Substitutions in a nanobody against a Morella rubra phosphotransfer protein

The target, a histidine-containing phosphotransfer protein from Morella rubra: MDIDALRQQIATMRQSLIDEEILDCQFIQLEQLQDSESPNFVEETITVYLNDSPRLIAAIEHGLEAPVLDYPKLDTSLHRFKSSSSSIGANKVKIEINKALQCCWDHDKEGCRAAVHRIKEEHSNLRSRVEAYFEVIQQARLAETSNPPK

The starting nanobody, numbered sequentially along its chain: QVQLVESGGGLVQAGDSLRLSCAASGRTLSKYNVGWFRQALGKEREFVAVILRIGGSTYYTDSVKGRFTISRDNAKNTVYLQMNSLKPEDTAVYYCARNLYSDPDLWKDPGMTLYWGQGTQVTVSS

Co-folded model of the target and the binder:
Amino acid sequence: MDIDALRQQIATMRQSLIDEEILDCQFIQLEQLQDSESPNFVEETITVYLNDSPRLIAAIEHGLEAPVLDYPKLDTSLHRFKSSSSSIGANKVKIEINKALQCCWDHDKEGCRAAVHRIKEEHSNLRSRVEAYFEVIQQARLAETSNPPK
Amino acid sequence: QVQLVESGGGLVQAGDSLRLSCAASGRTLSKYNVGWFRQALGKEREFVAVILRIGGSTYYTDSVKGRFTISRDNAKNTVYLQMNSLKPEDTAVYYCARNLYSDPDLWKDPGMTLYWGQGTQVTVSS
Repeated sequence: MDIDALRQQIATMRQSLIDEEILDCQFIQLEQLQDSESPNFVEETITVYLNDSPRLIAAIEHGLEAPVLDYPKLDTSLHRFKSSSSSIGANKVKIEINKALQCCWDHDKEGCRAAVHRIKEEHSNLRSRVEAYFEVIQQARLAETSNPPK
Repeated sequence: QVQLVESGGGLVQAGDSLRLSCAASGRTLSKYNVGWFRQALGKEREFVAVILRIGGSTYYTDSVKGRFTISRDNAKNTVYLQMNSLKPEDTAVYYCARNLYSDPDLWKDPGMTLYWGQGTQVTVSS
């Protein structure tokens, strides 16, 4: 695939992530920080989030294992994951975290379980979509090395 | 990737002041939240302070509040830790670190991913 086709694919994938509201305006702000001094800033930042998020999700899931839920502890775990998700603009994940927080406030145990399941689904979709996106970016970098534009 | 270099450590007397610096390659440090940690001999690395990139909010561990001040000079691409009224208990290797997490509870969690400098030794003698 030539470099113009890869660049078009990158633009299309980026726009779909935004149009589907998987990523929000915080992601756009991250992109504005990327420059020649930090050429991998967006990828590096999201990779840190994806590296840390399984442990934050596991803490939330552990909070659901007890027969009687410790709602203050679950609330704390949900807020921590919301904070990290906000840092990269993970919008659909944040929406599901907010629903989980409401269930936690209502002491709705089955609502909490359902909301955490949706959090995991949205996080898995986010991971899959951004990993595919970064793969195409990497292919474009390799093509530029073989056919330098400048 | 952005490299962090700490400097300004040394041997001082109790009650003295010392200023640590954290510098980065390029003009990149302003893009991050930057924090300081310390590790005393035989102890776990512990959170000291963080300064946020947006708004400049600062957070400190309780044992250093009122004595330490974290600050940022974006023109010099440097973050400082001003340490006043030093105590022997402040003796440690001090590390700066960066990421984008703004919640101080995430900074205190040792399992979270941070990018560290090499550290600078601070020794406070009685």

The site was mostly helical. On the target, L30, L33, F41 and T45 formed a largely hydrophobic patch beside a loop carrying D35, E37 and S38. Further along lay V48, Y49, D52, R55 and L56, with R80, S83, S84 and S87 alongside. The nanobody met the loop with CDR1 and the helices mainly with CDR3. All structures and binding outcomes here were computed, and none came from an assay.

The first mutant changed D to V at position 109, G to W at 111 and M to Y at 112. The predicted outcome was a steep decline, with no reliable placement on the target. Binder D109 had formed salt bridges with target R55 and R80, which valine cannot do, and the two new rings may have crowded target D52. The starting sequence remained the working design.

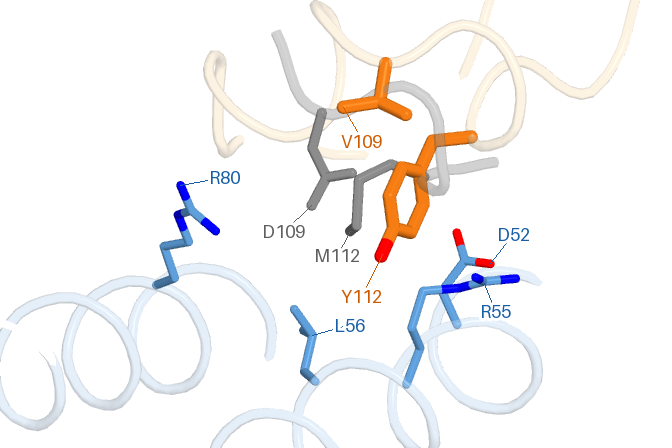
M to Y at 112 and D to V at 109 near target D52, R55, L56 and R80, with old side chains gray, new ones orange and target residues blue. Here and below, any dashes link polar atoms that lie close in one sampled model; the text goes by what most predictions agree on, which may be fewer bonds.

With L to F at position 100 and G to L at 111, predicted affinity improved. Leucine 100 had touched target F41 and T45, whereas phenylalanine also reached L30, L33 and S87, probably filling the hydrophobic patch better. The leucine at 111 lay against target R55, which glycine had only grazed, and binder D103 gained contact with target S83. Either substitution could have helped, and both entered the working design.

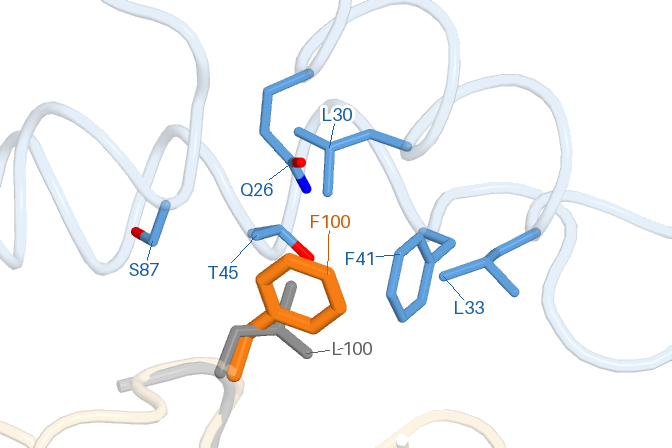
L to F at 100 among target L30, L33, F41, T45 and S87.

Changing R to L at position 27, F to M at 100 and T to R at 113 appeared highly detrimental to modelled binding. No dependable complex emerged. The ring at 100 was gone, and a long arginine replaced a threonine that had fitted against target V48 and hydrogen-bonded to D52. Position 27 had bonded to target E37 through its backbone, so its part was less obvious.

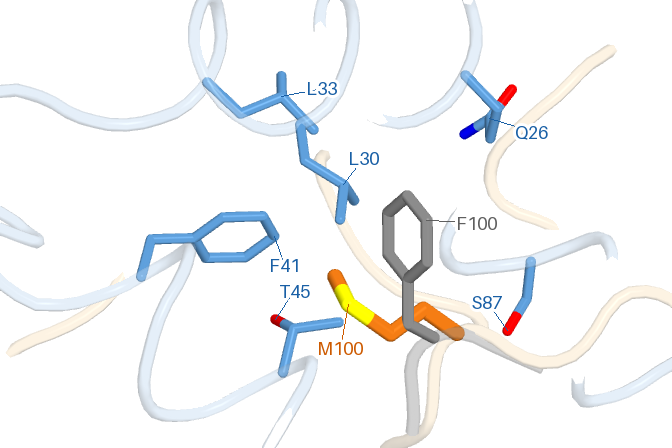
F to M at 100, overlaid on the earlier pose near target L30, L33, F41 and T45.

The mutant with Y to Q at position 101, D to N at 109 and L to I at 111 was predicted to bind far worse than the working design. Its position was uncertain. Binder Y101 had lain against target V48, D52 and S84 and hydrogen-bonded to D52. Glutamine offers hydrogen bonds without that flat surface, while asparagine at 109 lacks the charge to pair with target R80.

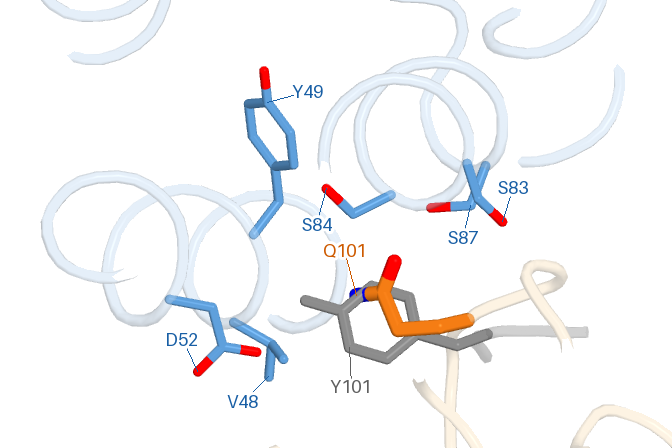
Y to Q at 101, overlaid on the earlier pose near target V48, D52 and S84.

With F to L at position 100 and D to E at 103, the nanobody was expected to bind much worse, and it found no convincing pose. Leucine presumably gave up the ring's wider reach, but the starting design had docked with it. That cast some suspicion on the longer acid at 103, where aspartate had hydrogen-bonded to target S83.

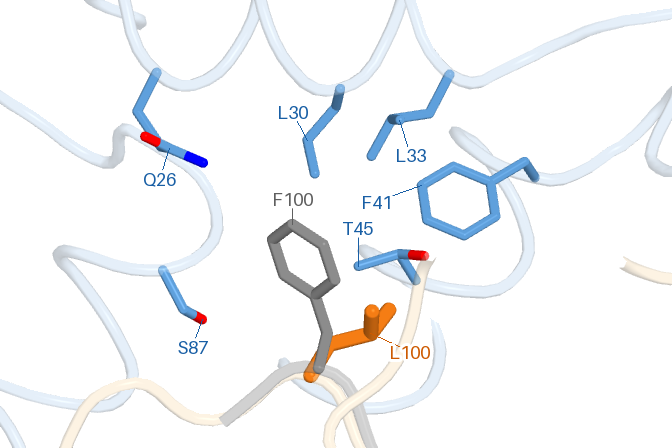
F to L at 100, overlaid on the earlier pose near target L30, L33, F41 and S87.

Next came N to F at position 99, D to E at 105 and T to S at 113. The predicted outcome was an improvement. Glutamate 105 lay against target R80 and made a backbone hydrogen bond with it, where aspartate had made no lasting contact. Serine 113 kept the bonds to target D52 while losing V48, suggesting that the hydroxyl mattered more than the methyl. Neither residue at 99 engaged the target steadily. All three were carried forward together.

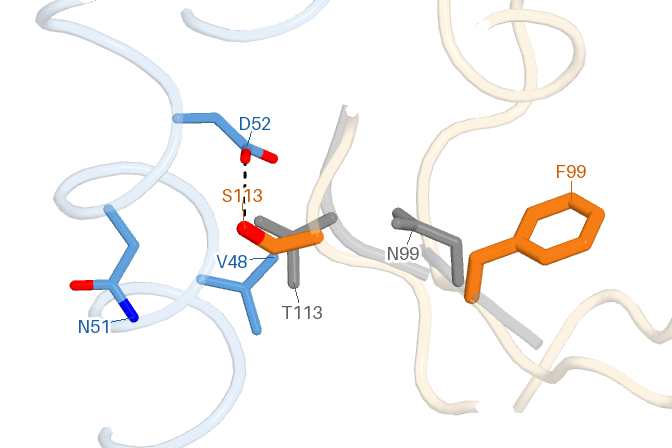
T to S at 113 and N to F at 99, with target V48, N51 and D52.

For D to G at position 103 with D to E at 109, predicted affinity declined. Glycine lost the hydrogen bond to target S83. Glutamate kept the charge at 109, yet the salt bridges to target R55 and R80 gave way to a backbone hydrogen bond with R80. I would infer that the acid's reach mattered as well as its charge.

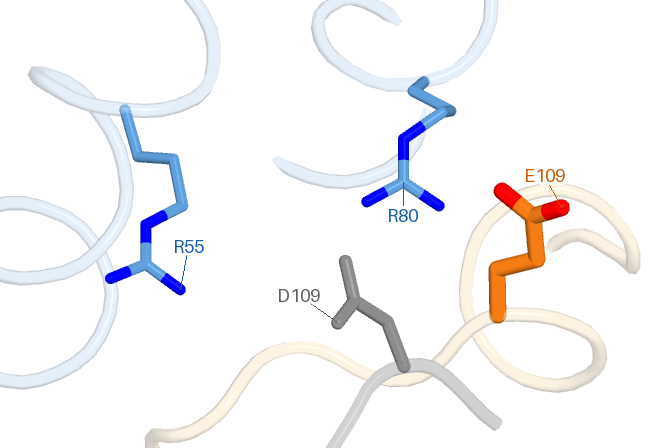
D to E at 109 beside target R55 and R80.

The combination of R to Y at position 53, Y to R at 101 and L to V at 106 appeared severely detrimental to computed binding. The complex could not be modelled with confidence. Arginine might have seemed a partner for target D52, but it lacks tyrosine's ring, and valine shortened a side chain that had rested on target R80, S83 and S84. Binder R53, in CDR2, had only brushed target L33.

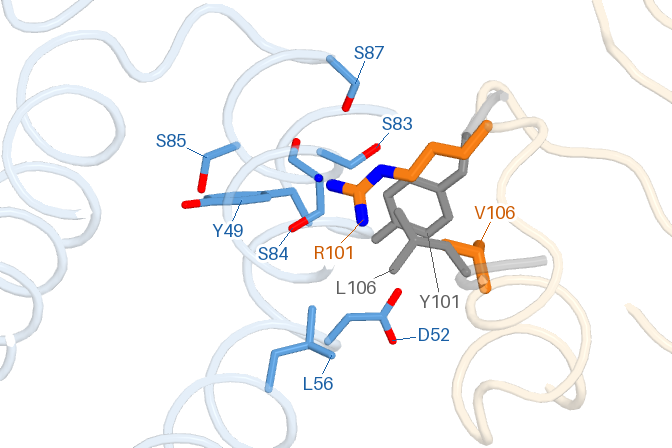
Y to R at 101 and L to V at 106, overlaid on the earlier pose near target D52, L56, S83 and S84.

With F to Q at position 100 and Y to F at 101, the mutant was a far worse predicted binder than the working design. It had no settled orientation. A polar amide would suit the target's hydrophobic patch poorly, and phenylalanine at 101 lacks the hydroxyl to bond with target D52. Either loss might have been enough.

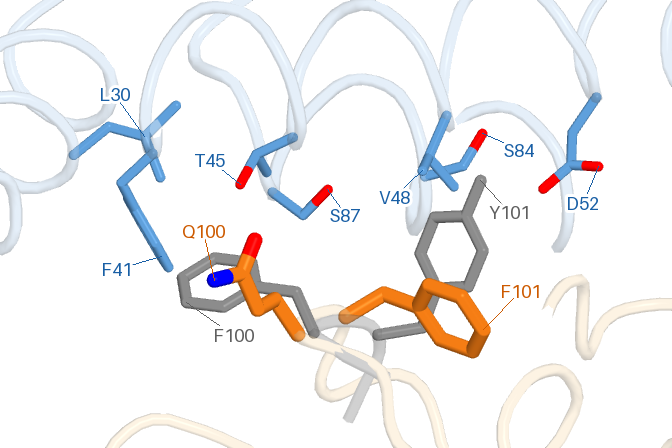
F to Q at 100 and Y to F at 101, overlaid on the earlier pose near target L30, F41, T45 and D52.

Given Y to L at position 101 and L to G at 111, the nanobody was expected to bind much more weakly, and its docking was unreliable. Glycine gave up the packing against target R55, but had been tolerated in the starting design. The likelier cause was leucine 101, which supplied neither ring nor hydroxyl.

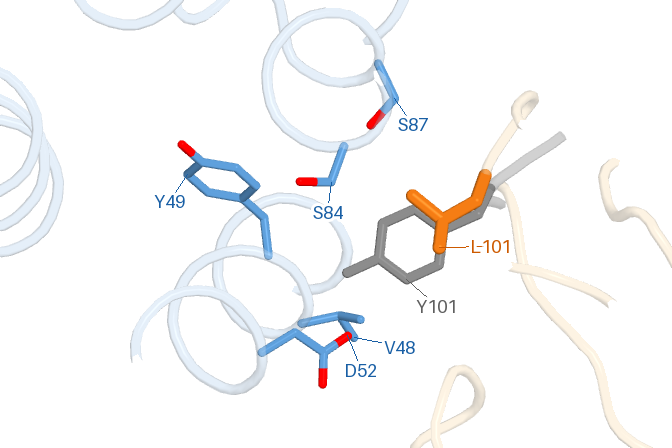
Y to L at 101, overlaid on the earlier pose near target V48, Y49, D52 and S84.

Another mutant changed G to P at position 26 and L to Q at 106. Predicted binding fell sharply, leaving no trustworthy pose. Glutamine made a nonpolar contact with target R80, S83 and S84 polar. Glycine 26 had scarcely met target E37, though proline could have distorted the CDR1 backbone.

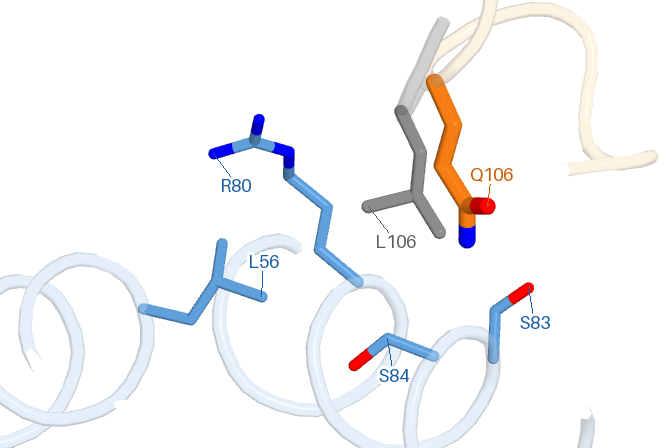
L to Q at 106, overlaid on the earlier pose near target L56, R80, S83 and S84.

For Y to E at position 101, D to A at 109 and S to G at 113, computed affinity dropped steeply. No credible arrangement was found. Glutamate would put a negative charge next to target D52, glycine removed a hydroxyl that had bonded to that same aspartate, and alanine could not pair with target R55 or R80.

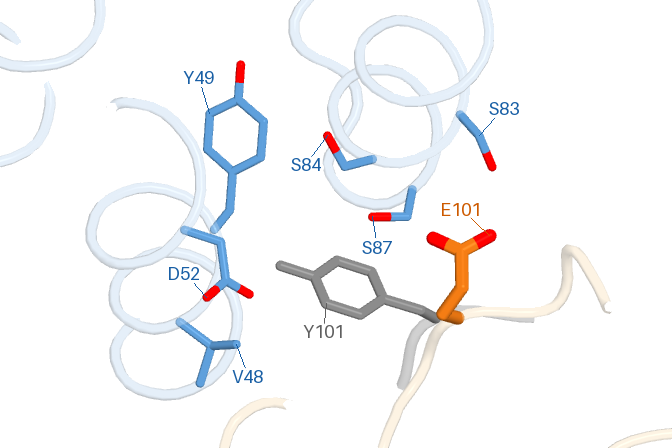
Y to E at 101, overlaid on the earlier pose near target V48, D52 and S84.

Changing R to S at position 53 and D to N at 103 appeared very damaging to predicted binding, with the pose left in doubt. The contacts did not explain this well. Binder R53 was marginal to the interface, and asparagine could in principle still hydrogen-bond to target S83.

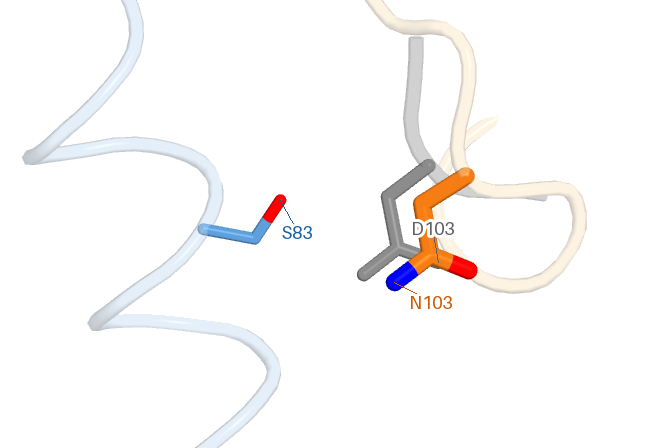
D to N at 103, overlaid on the earlier pose beside target S83.

The mutant with F to R at position 100, Y to P at 101 and E to R at 105 was modelled as a far poorer binder than the working design. It could not be placed reliably. Both aromatic side chains were lost, and positive charges would have faced the target's hydrophobic patch and its R80, probably unfavorably in each case.

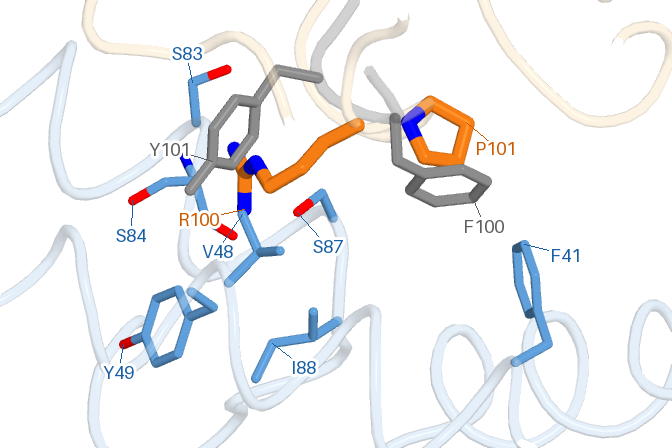
F to R at 100 and Y to P at 101, overlaid on the earlier pose near target F41, V48, Y49 and S84.

With R to Q at position 53 and F to H at 100, the nanobody was expected to bind worse. Histidine stayed against target F41 and T45 and hydrogen-bonded to T45, but lost L30 and L33, while glutamine 53 made no lasting contact. Binder Y32 and R98 gained bonds to target E44 as CDR1 lost some to E37 and S38. The new polar contacts apparently did not repay the losses.

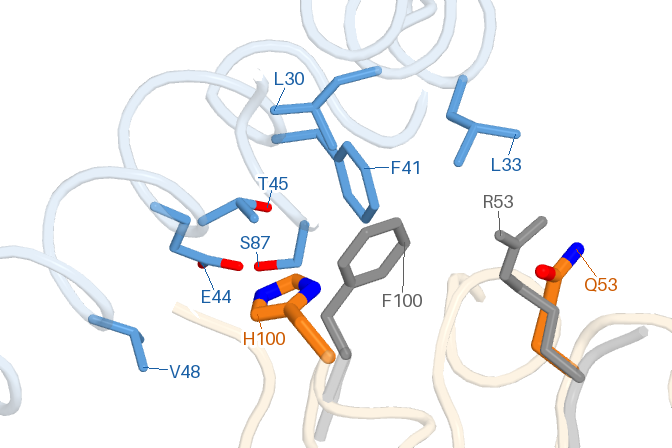
F to H at 100 and R to Q at 53, with target L30, L33, F41, E44 and T45.

A further mutant returned F to N at position 99 and changed L to I at 106 and M to F at 112. The predicted outcome was an improvement. Methionine 112 had touched target D52 and L56, whereas phenylalanine lay against L56, R80 and S84. Isoleucine 106 kept only target R80, so the ring may have taken over space the leucine had left near S84. Position 99 still had no steady contact, while binder F100 regained target S87 and Q1 made a backbone bond with target E44. This became the working design.

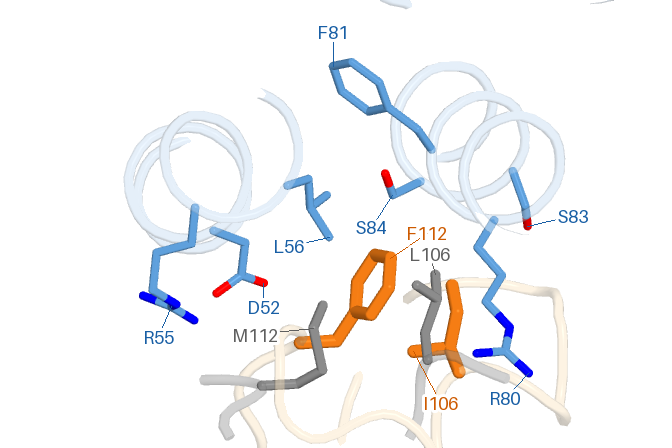
M to F at 112 and L to I at 106 among target D52, L56, R80, S83 and S84.

For F to M at position 100 with S to T at 113, predicted affinity declined. Methionine held target F41 and T45 but lost L30, L33 and S87. Threonine kept target D52 and regained V48, but lacked serine's hydrogen bond to R55, and binder Y101 lost its contacts with target Y49. The thinner packing at 100 was a plausible cause, though it was not tested alone.

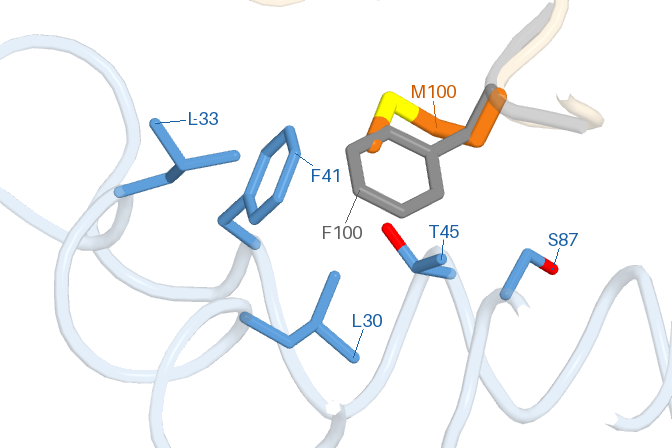
F to M at 100 among target L30, L33, F41, T45 and S87.

The best design therefore carried F100, E105, I106, L111, F112 and S113 as its substitutions. It was predicted to bind far better than the start, with a confidently modelled interface.

Its sequence: QVQLVESGGGLVQAGDSLRLSCAASGRTLSKYNVGWFRQALGKEREFVAVILRIGGSTYYTDSVKGRFTISRDNAKNTVYLQMNSLKPEDTAVYYCARNFYSDPEIWKDPLFSLYWGQGTQVTVSS

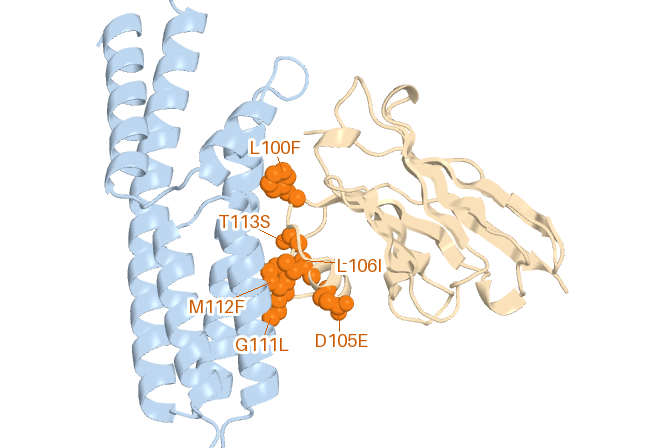
The final complex, with the target pale blue, the binder pale orange and side chains differing from the start as orange spheres.

Because substitutions always came in groups, the preferences at single positions remain inferences. The predictions favored an aromatic core in CDR3: phenylalanine at 100 across target L30, L33, F41 and T45, tyrosine at 101 against target Y49 and S84 with a hydrogen bond to D52, and phenylalanine at 112 against target L56, R80 and S84. Around it they favored nonpolar side chains at 106 and 111, aspartate at 109 for target R80, aspartate at 103 by target S83, and a small hydroxyl at 113 for target D52. Glutamate at 105 came with a gain but was not among the final contacts. In CDR1, R27, T28 and K31, which held the target's loop, and Y32, against target F41, were retained.

The predictions disfavored smaller, more flexible or polar residues at 100 and a polar one at 106. Every mutant that replaced binder Y101, D103 or D109 was predicted to bind worse, even when the replacement looked conservative.